The target is an SRPBCC domain-containing protein from Micrococcaceae, or possibly one domain of it. The site lies mostly on beta strands, where hydrophobic side chains sit among acidic ones.

Target sequence: MTDMPLFSHAPQDKPETDAQQPNTLVRVEAIVPVDILNACEGLVDYTDLWWPRNQRLSTDPEAQLVWDENSLFEIDEQGNVYLWGHNHGSEPPLKISILLENEAFPQHIATFTFTPHGAQSTRVDIRAEAPRPNHRITSSIWRDVLQSYSTFMGNRERAQRT

The binder is a nanobody, starting from: QVQLQESGGGLVQAGGSLRLSCAASGSISSISIIGWYRQAPGKLRELVAAILGRRKIRYADSVKGRFTISRDNAKNTVYLQMNSLKAEDTAVYYCNALNFTIYYEEDYWGQGTQVTVSS

Predicted starting complex, target first:
């Protein structure tokens, strides 16, 4: 089942046929061609290089997105700071979990887990959930996040060979 | 509670150099953002240079290649080395430390130090 478009208010699940989970959970996964340590590093140390620009809080193309182990924030050229969220029980290099608290992601919990997939590859799972039952999460947003990350990790691995 | 004290400002000829220091009364090793802002008369305060998280650094375009920010965690001090100074660098320079906790933001400012660059 795909999440609804952002501007669409398609109905909730059919009431009489579903003991339905809230539409507040998205799971997406990909395999990246690096080990767990490098997969985690790519997520937390290079966040600015891959997080989709159209999902950022600042409109400044020079703004930087930074994970400082406790917080995720942006800072623009003028020094304005945009707090995205806080660490929410991360256990690097196996798990990075962030409570996002901003206009784009009100009270979302995004959890990235890294599982070995052979000696040179890692399965990366994103589980995104909202703590409130009525909040909707769009899977296209998190698919784009994972796709951008995966593309970055693939390009980085190729650049490091030779 | 962290207190910040700037020093090293003064009058200097264009093309000259100054080094600003910001001494903190507590540890700065885990601060989310620490750095320097400046404000010239009649203008808004603007970012000059900041250390973001552990080691990422941001400079304003107007100072790139001329200014260098650094941090000495053992001395709880942040430095701004300013080379090739121009008249447009004349301003009050403020040290700032911003830390995010899950309960509140801690935003500390120094008193400021005047830098005047004469032509």
């Amino acid at each position: 089942m795909t999440d609804m478009p952002l501007f669409s208010h398609a109905p909730q699940d059919k009431p009489e046929t579903d003991a339905q989970q809230p539409n507040t959970l998205v799971r997406v996964e990909a395999i990246v061609p690096v080990d767990i340590l490098n997969a985690c590093e790519g997520l937390v140390d290079y966040t600015d290089l891959w997080w989709p620009r159209n999902q950022r809080l600042s409109t400044d193309p020079e703004a930087q997105l930074v994970w400082d182990e406790n917080s995720l924030f942006e800072i623009d050229e003028q020094g304005n700071v945009y707090l995205w969220g806080h660490n929410h029980g991360s256990e690097p290099p196996l798990k990075i979990s962030i409570l996002l608290e901003n206009e784009a992601f009100p009270q979302h919990i995004a959890t990235f887990t890294f599982t070995p997939h052979g000696a040179q590859s890692t399965r990366v799972d994103i589980r995104a959930e909202a703590p409130r039952p009525n909040h909707r999460i769009t899977s296209s947003i998190w698919r784009d996040v994972l796709q951008s990350y995966s593309t970055f990790m693939g390009n980085r691995e190729r650049a490091q060979r030779t | 509670q962290v207190q910040l004290q700037e020093s090293g400002g003064g009058l200097v000829q264009a093309g000259g150099s100054l080094r600003l220091s910001c001494a903190a009364s507590g540890s700065i090793s885990s601060i989310s953002i620490i750095g320097w802002y400046r404000q010239a008369p009649g203008k808004l305060r603007e970012l000059v240079a900041a250390i973001l998280g552990r080691r990422k650094i941001r400079y304003a375009d107007s100072v790139k290649g001329r200014f260098t920010i650094s941090r000495d965690n053992a001395k709880n001090t942040v430095y701004l080395q300013m080379n090739s100074l121009k008249a447009e660098d004349t301003a009050v320079y403020y040290c700032n430390a911003l830390n995010f906790t899950i309960y509140y933001e801690e935003d500390y400012w120094g008193q400021g130090t005047q830098v005047t660059v004469s032509s």

Numbering is sequential along each chain and follows no antibody scheme. All structures and changes in binding come from computation, not experiment. Each variant is made from, and compared with, the best design so far, called the template.

## Variant 1: I33V/L52I/R58Y

I33V/L52I/R58Y brings a large predicted loss. In the template, I33 of CDR1 rests on target F73 and V81, while L52 of CDR2 covers target V66 and I75. R58, also in CDR2, hydrogen-bonds to target Q64 and the backbone of E62 and D76. The variant has no reliable modelled pose, and any of the substitutions could be responsible.

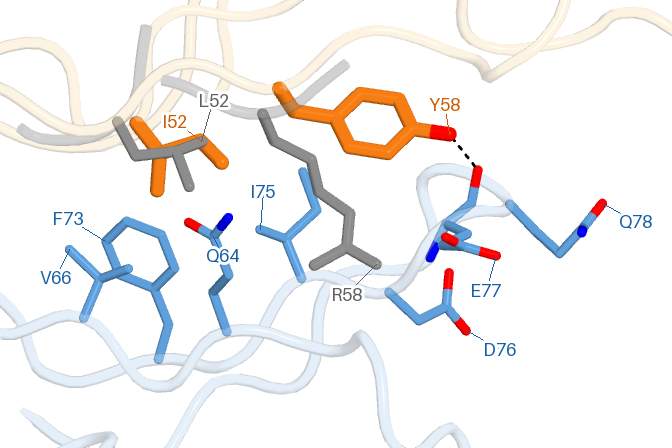
R58Y and L52I near target Q64, V66 and I75, with old side chains gray, new ones orange and target residues blue. In every panel, a dashed line is a polar contact in that particular model; some don't hold up in repeat predictions, and the text doesn't count them.

## Variant 2: L52V

L52V alone is computed to be strongly unfavorable, and the binder cannot be placed with confidence. Valine is shorter than leucine and branches nearer the backbone, so it may fail to reach target V66 and I75. Hydrophobic character alone seems insufficient here.

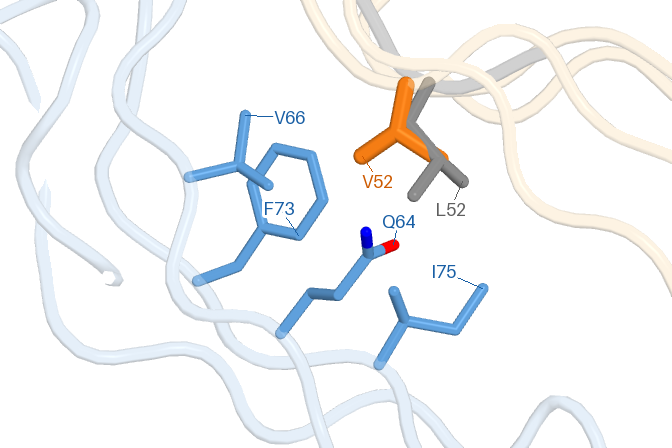
L52V beside target V66, F73 and I75.

## Variant 3: R54K/I57L

R54K/I57L, in CDR2, is predicted to be helpful and becomes the template. R54 forms a salt bridge with target E69, which K54 only grazes. Binder position 57 makes marginal contact with target Q64 either way. These contacts do not explain the gain.

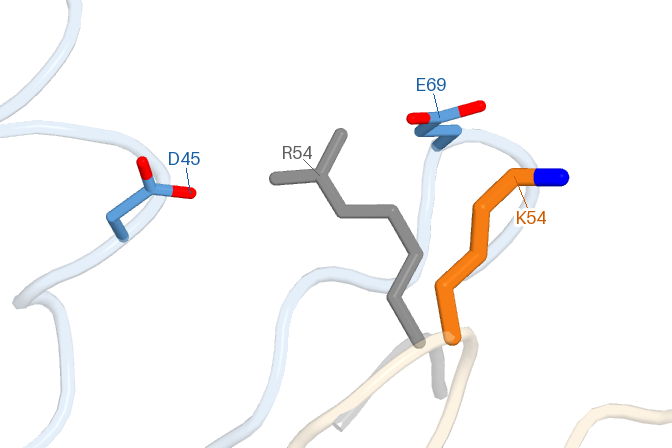
R54K with target D45 and E69.

## Variant 4: R58N/F100Q/I102Y

With R58N/F100Q/I102Y, the nanobody is far less likely to bind, by the model. In the template's CDR3, F100 lies against target S71, F73, V81 and L83, and I102 against target H86. A polar glutamine may suit that largely hydrophobic patch poorly, and asparagine lacks the reach of R58. No dependable pose emerges, and the effects cannot be separated.

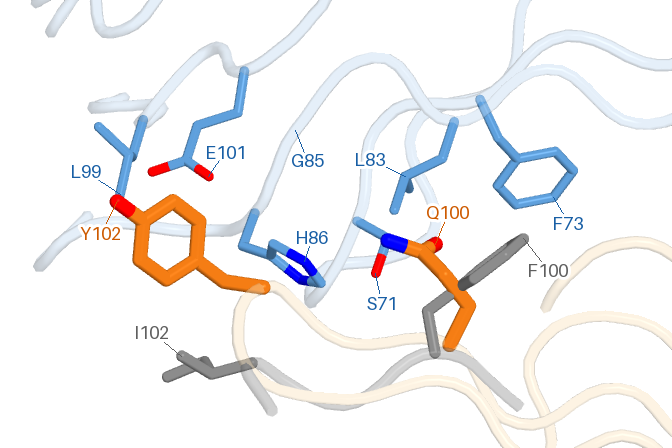
F100Q and I102Y laid onto the earlier design's pose, near target F73, L83 and H86.

## Variant 5: I34L/R58M/T101S

I34L/R58M/T101S is predicted to stabilize the complex, and all three are carried forward. Binder position 58 trades hydrogen bonds with target E62 and Q64 for packing along I75, D76 and E77, a plausible role for flexible, nonpolar methionine. Binder K56 loses its hydrogen bond to the target's D45 backbone.

Before and after, binder position 34 has no lasting contact and 101 only brushes target H86. R58M is thus the most visible change, though its contribution is not isolated.

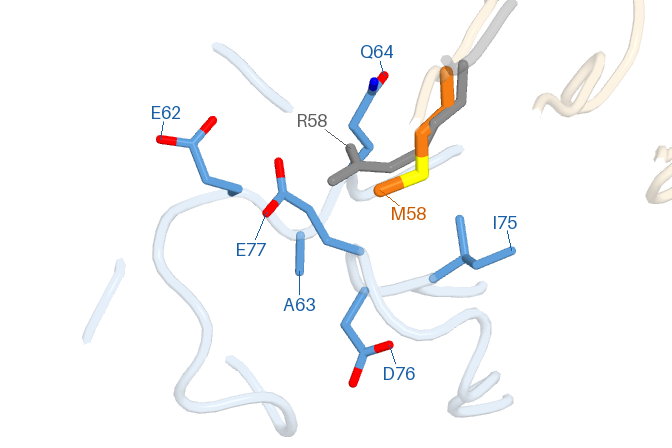
R58M among target E62, Q64, I75, D76 and E77.

## Variant 6: G53H/M58T/E105T

G53H/M58T/E105T is predicted to be very harmful, leaving no convincing pose. Binder G53 sits at the edge of contact with target V66, D68 and F73, where histidine may not fit. Threonine may also be too short to replace the packing of M58, while binder E105 has no stable contact to lose.

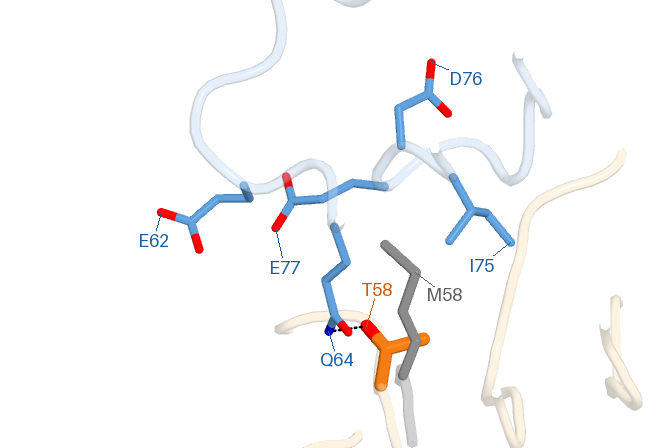
M58T near target I75, D76 and E77.

## Variant 7: N99F

N99F, in CDR3, is computed to be neutral and is not kept. Neither side chain holds a steady contact with the target, so the added ring appears to have nothing to cover.

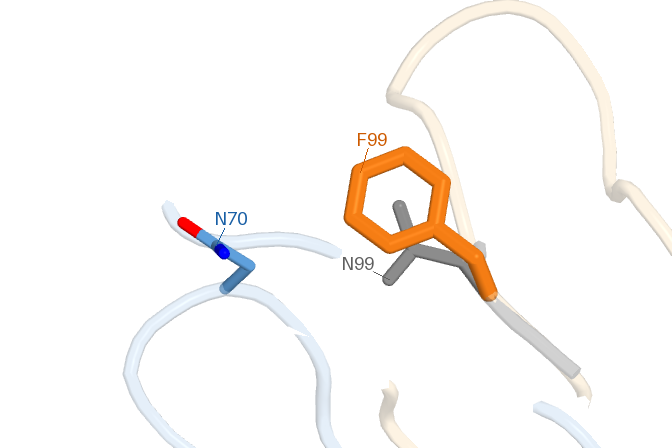
N99F with target N70.

## Variant 8: I102L

I102L is predicted to be harmless but offers no gain, so I102 stays. Both isomers lean on target H86, which suggests that this contact tolerates a change in branching.

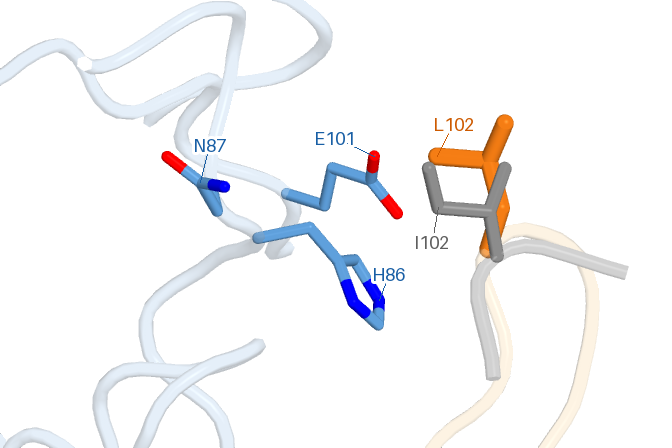
I102L beside target H86, N87 and E101.

## Variant 9: I31M

I31M, in CDR1, gives a predicted gain and joins the template. Neither residue engages the target consistently, but other contacts shift. Binder S32 now packs against target F73, and binder K56 gains a salt bridge to target D48 and a hydrogen bond to Q64. Binder I33 loses contact with target I75. The benefit may be indirect, through the way the loops settle.

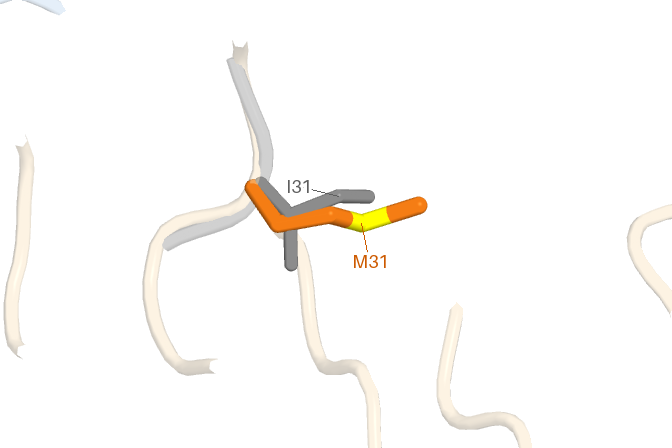
I31M, with no target residue close enough to be drawn.

## Variant 10: M58R

Restoring arginine with M58R leaves predicted binding about the same, and M58 is retained. Packing against target Q64, I75 and D76 gives way to hydrogen bonds with the backbone of E62 and I75. Binder S32 gains a hydrogen bond to target S71, while binder K56 exchanges its bonds to target D48 and Q64 for the D45 backbone. The trades seem to balance, which cautions against crediting methionine alone for variant 5.

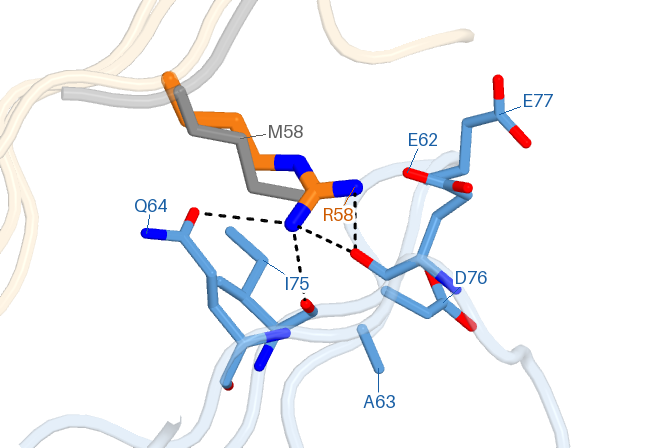
M58R among target E62, Q64 and I75.

## Variant 11: F100I

F100I is predicted to destabilize the complex. I100 keeps contact with target S71 and F73 and adds a backbone hydrogen bond to S71, but no longer covers V81 and L83. Binder I33, Y37 and M58 also lose interactions with target V81, G79 and Q64, respectively. The broad ring probably fills this patch better, and F100 stays.

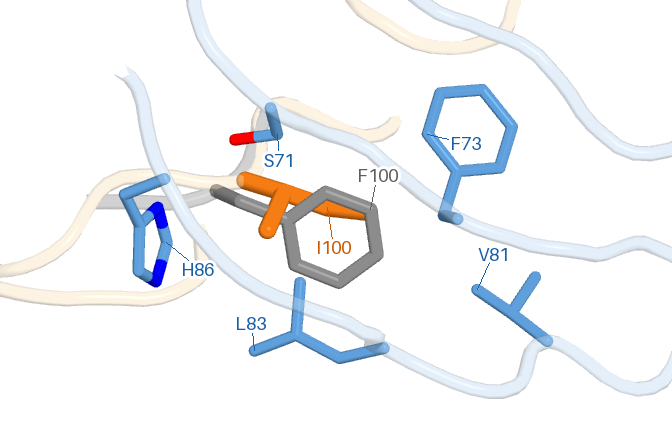
F100I against target S71, F73, V81 and L83.

## Variant 12: L98Q

L98Q, in CDR3, is computed to be favorable and is adopted. L98 packs against target V81, whereas Q98 hardly reaches it, and binder I33 loses its V81 contact too. A polar residue may suit a partly exposed position, but the contacts themselves do not account for the gain.

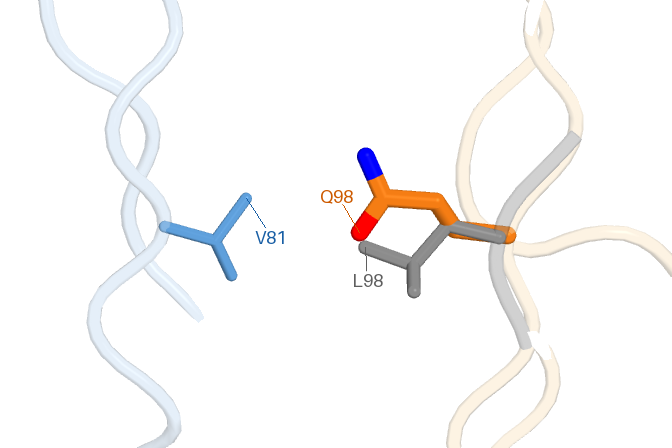
L98Q beside target V81.

## Variant 13: D107N

D107N produces no appreciable predicted change, and the template stands. Removing a negative charge might seem useful against an acidic site, but this CDR3 position makes no sustained contact in either form.

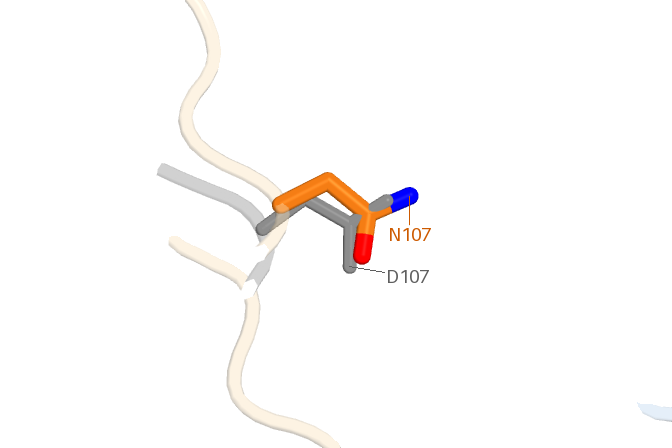
D107N, with no target residue near enough to show.

## Variant 14: N99F

On the current template, N99F again has little effect on predicted binding and is left out. Both residues merely skim target N70. Elsewhere, binder E105 gains packing against target L83 while binder R55 loses a salt bridge to target D45, changes that may offset each other.

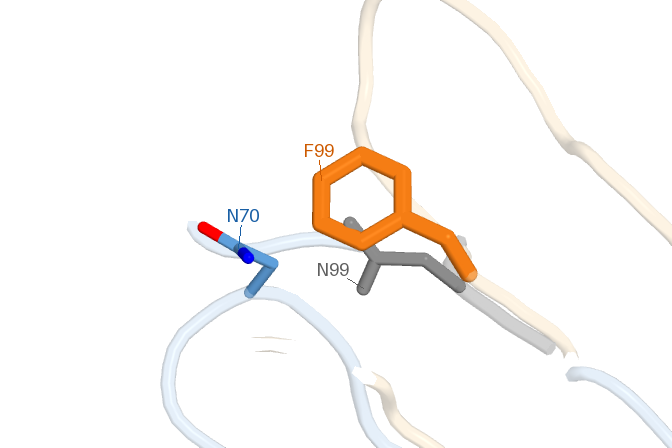
N99F near target N70.

## Variant 15: S32Y/I33V/N99L

S32Y/I33V/N99L makes binding much less likely, by the model, with no trustworthy pose. Template S32 hydrogen-bonds to target D68 and, like I33, rests on target F73. Tyrosine may crowd this spot, and valine may thin the packing. Binder N99 scarcely meets target N70 and tolerates phenylalanine, so the CDR1 substitutions are the likelier causes.

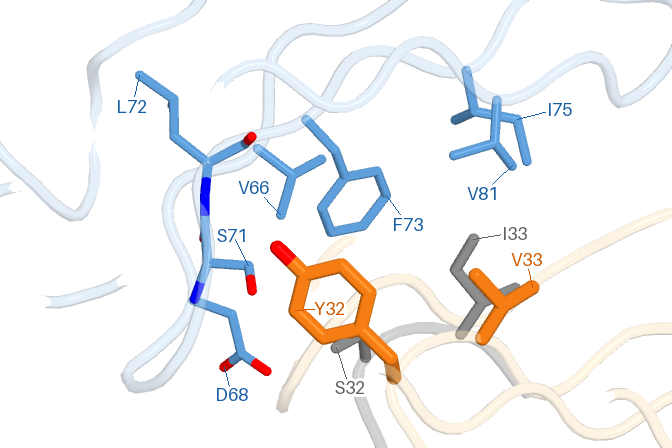
S32Y and I33V near target D68, F73 and V81.

## Variant 16: F100I

F100I, now alongside Q98, is again a predicted loss and is set aside. This time I100 retains contact with target S71, F73, V81 and L83, besides adding a backbone hydrogen bond to S71. Lost partners therefore cannot explain both results. More plausibly, isoleucine fits the same surface less well than a flat aromatic ring.

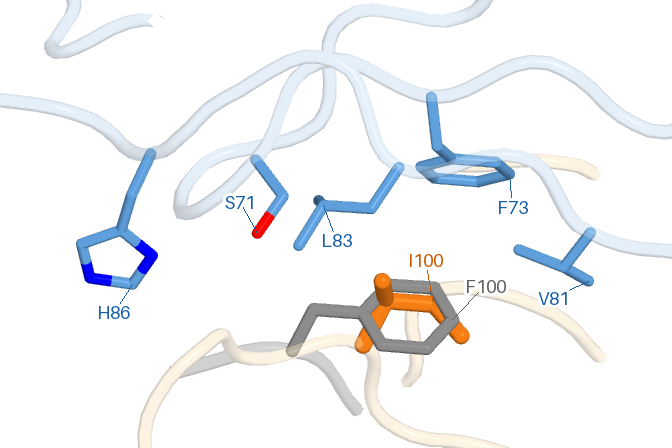
F100I with target S71, F73, V81 and L83.

## The resulting design

The best design carries I31M/I34L/R54K/I57L/R58M/L98Q/T101S. It shows a large predicted gain over the start, and its interface is modelled with confidence.

Final sequence: QVQLQESGGGLVQAGGSLRLSCAASGSISSMSILGWYRQAPGKLRELVAAILGKRKLMYADSVKGRFTISRDNAKNTVYLQMNSLKAEDTAVYYCNAQNFSIYYEEDYWGQGTQVTVSS

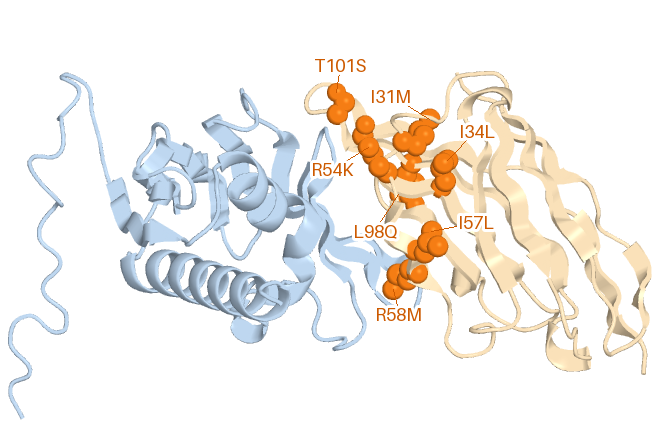
The final complex, with the target pale blue, the binder pale orange and side chains that differ from the start as orange spheres.

## What this target wants

The predictions favor well-fitted hydrophobic cover for the target's strands: aromatic F100 over target F73, V81 and L83, leucine at 52 over target V66 and I75, and isoleucine or leucine at 102 against target H86. Binder position 58 does about equally well with methionine or arginine, both long and flexible. M31 and Q98 are favored despite little direct contact.

Around this core, the modelled binder meets the target's acids with polar and basic groups, pairing S32, R55 and K56 with target D68, D45 and D48, respectively. Framework Y37 and L47 rest on target G79.

The predictions disfavor valine at 52 and isoleucine at 100. Bulky residues at 32 or 53, valine at 33, and short or aromatic residues at 58 also warrant caution, though they appear only in combined substitutions.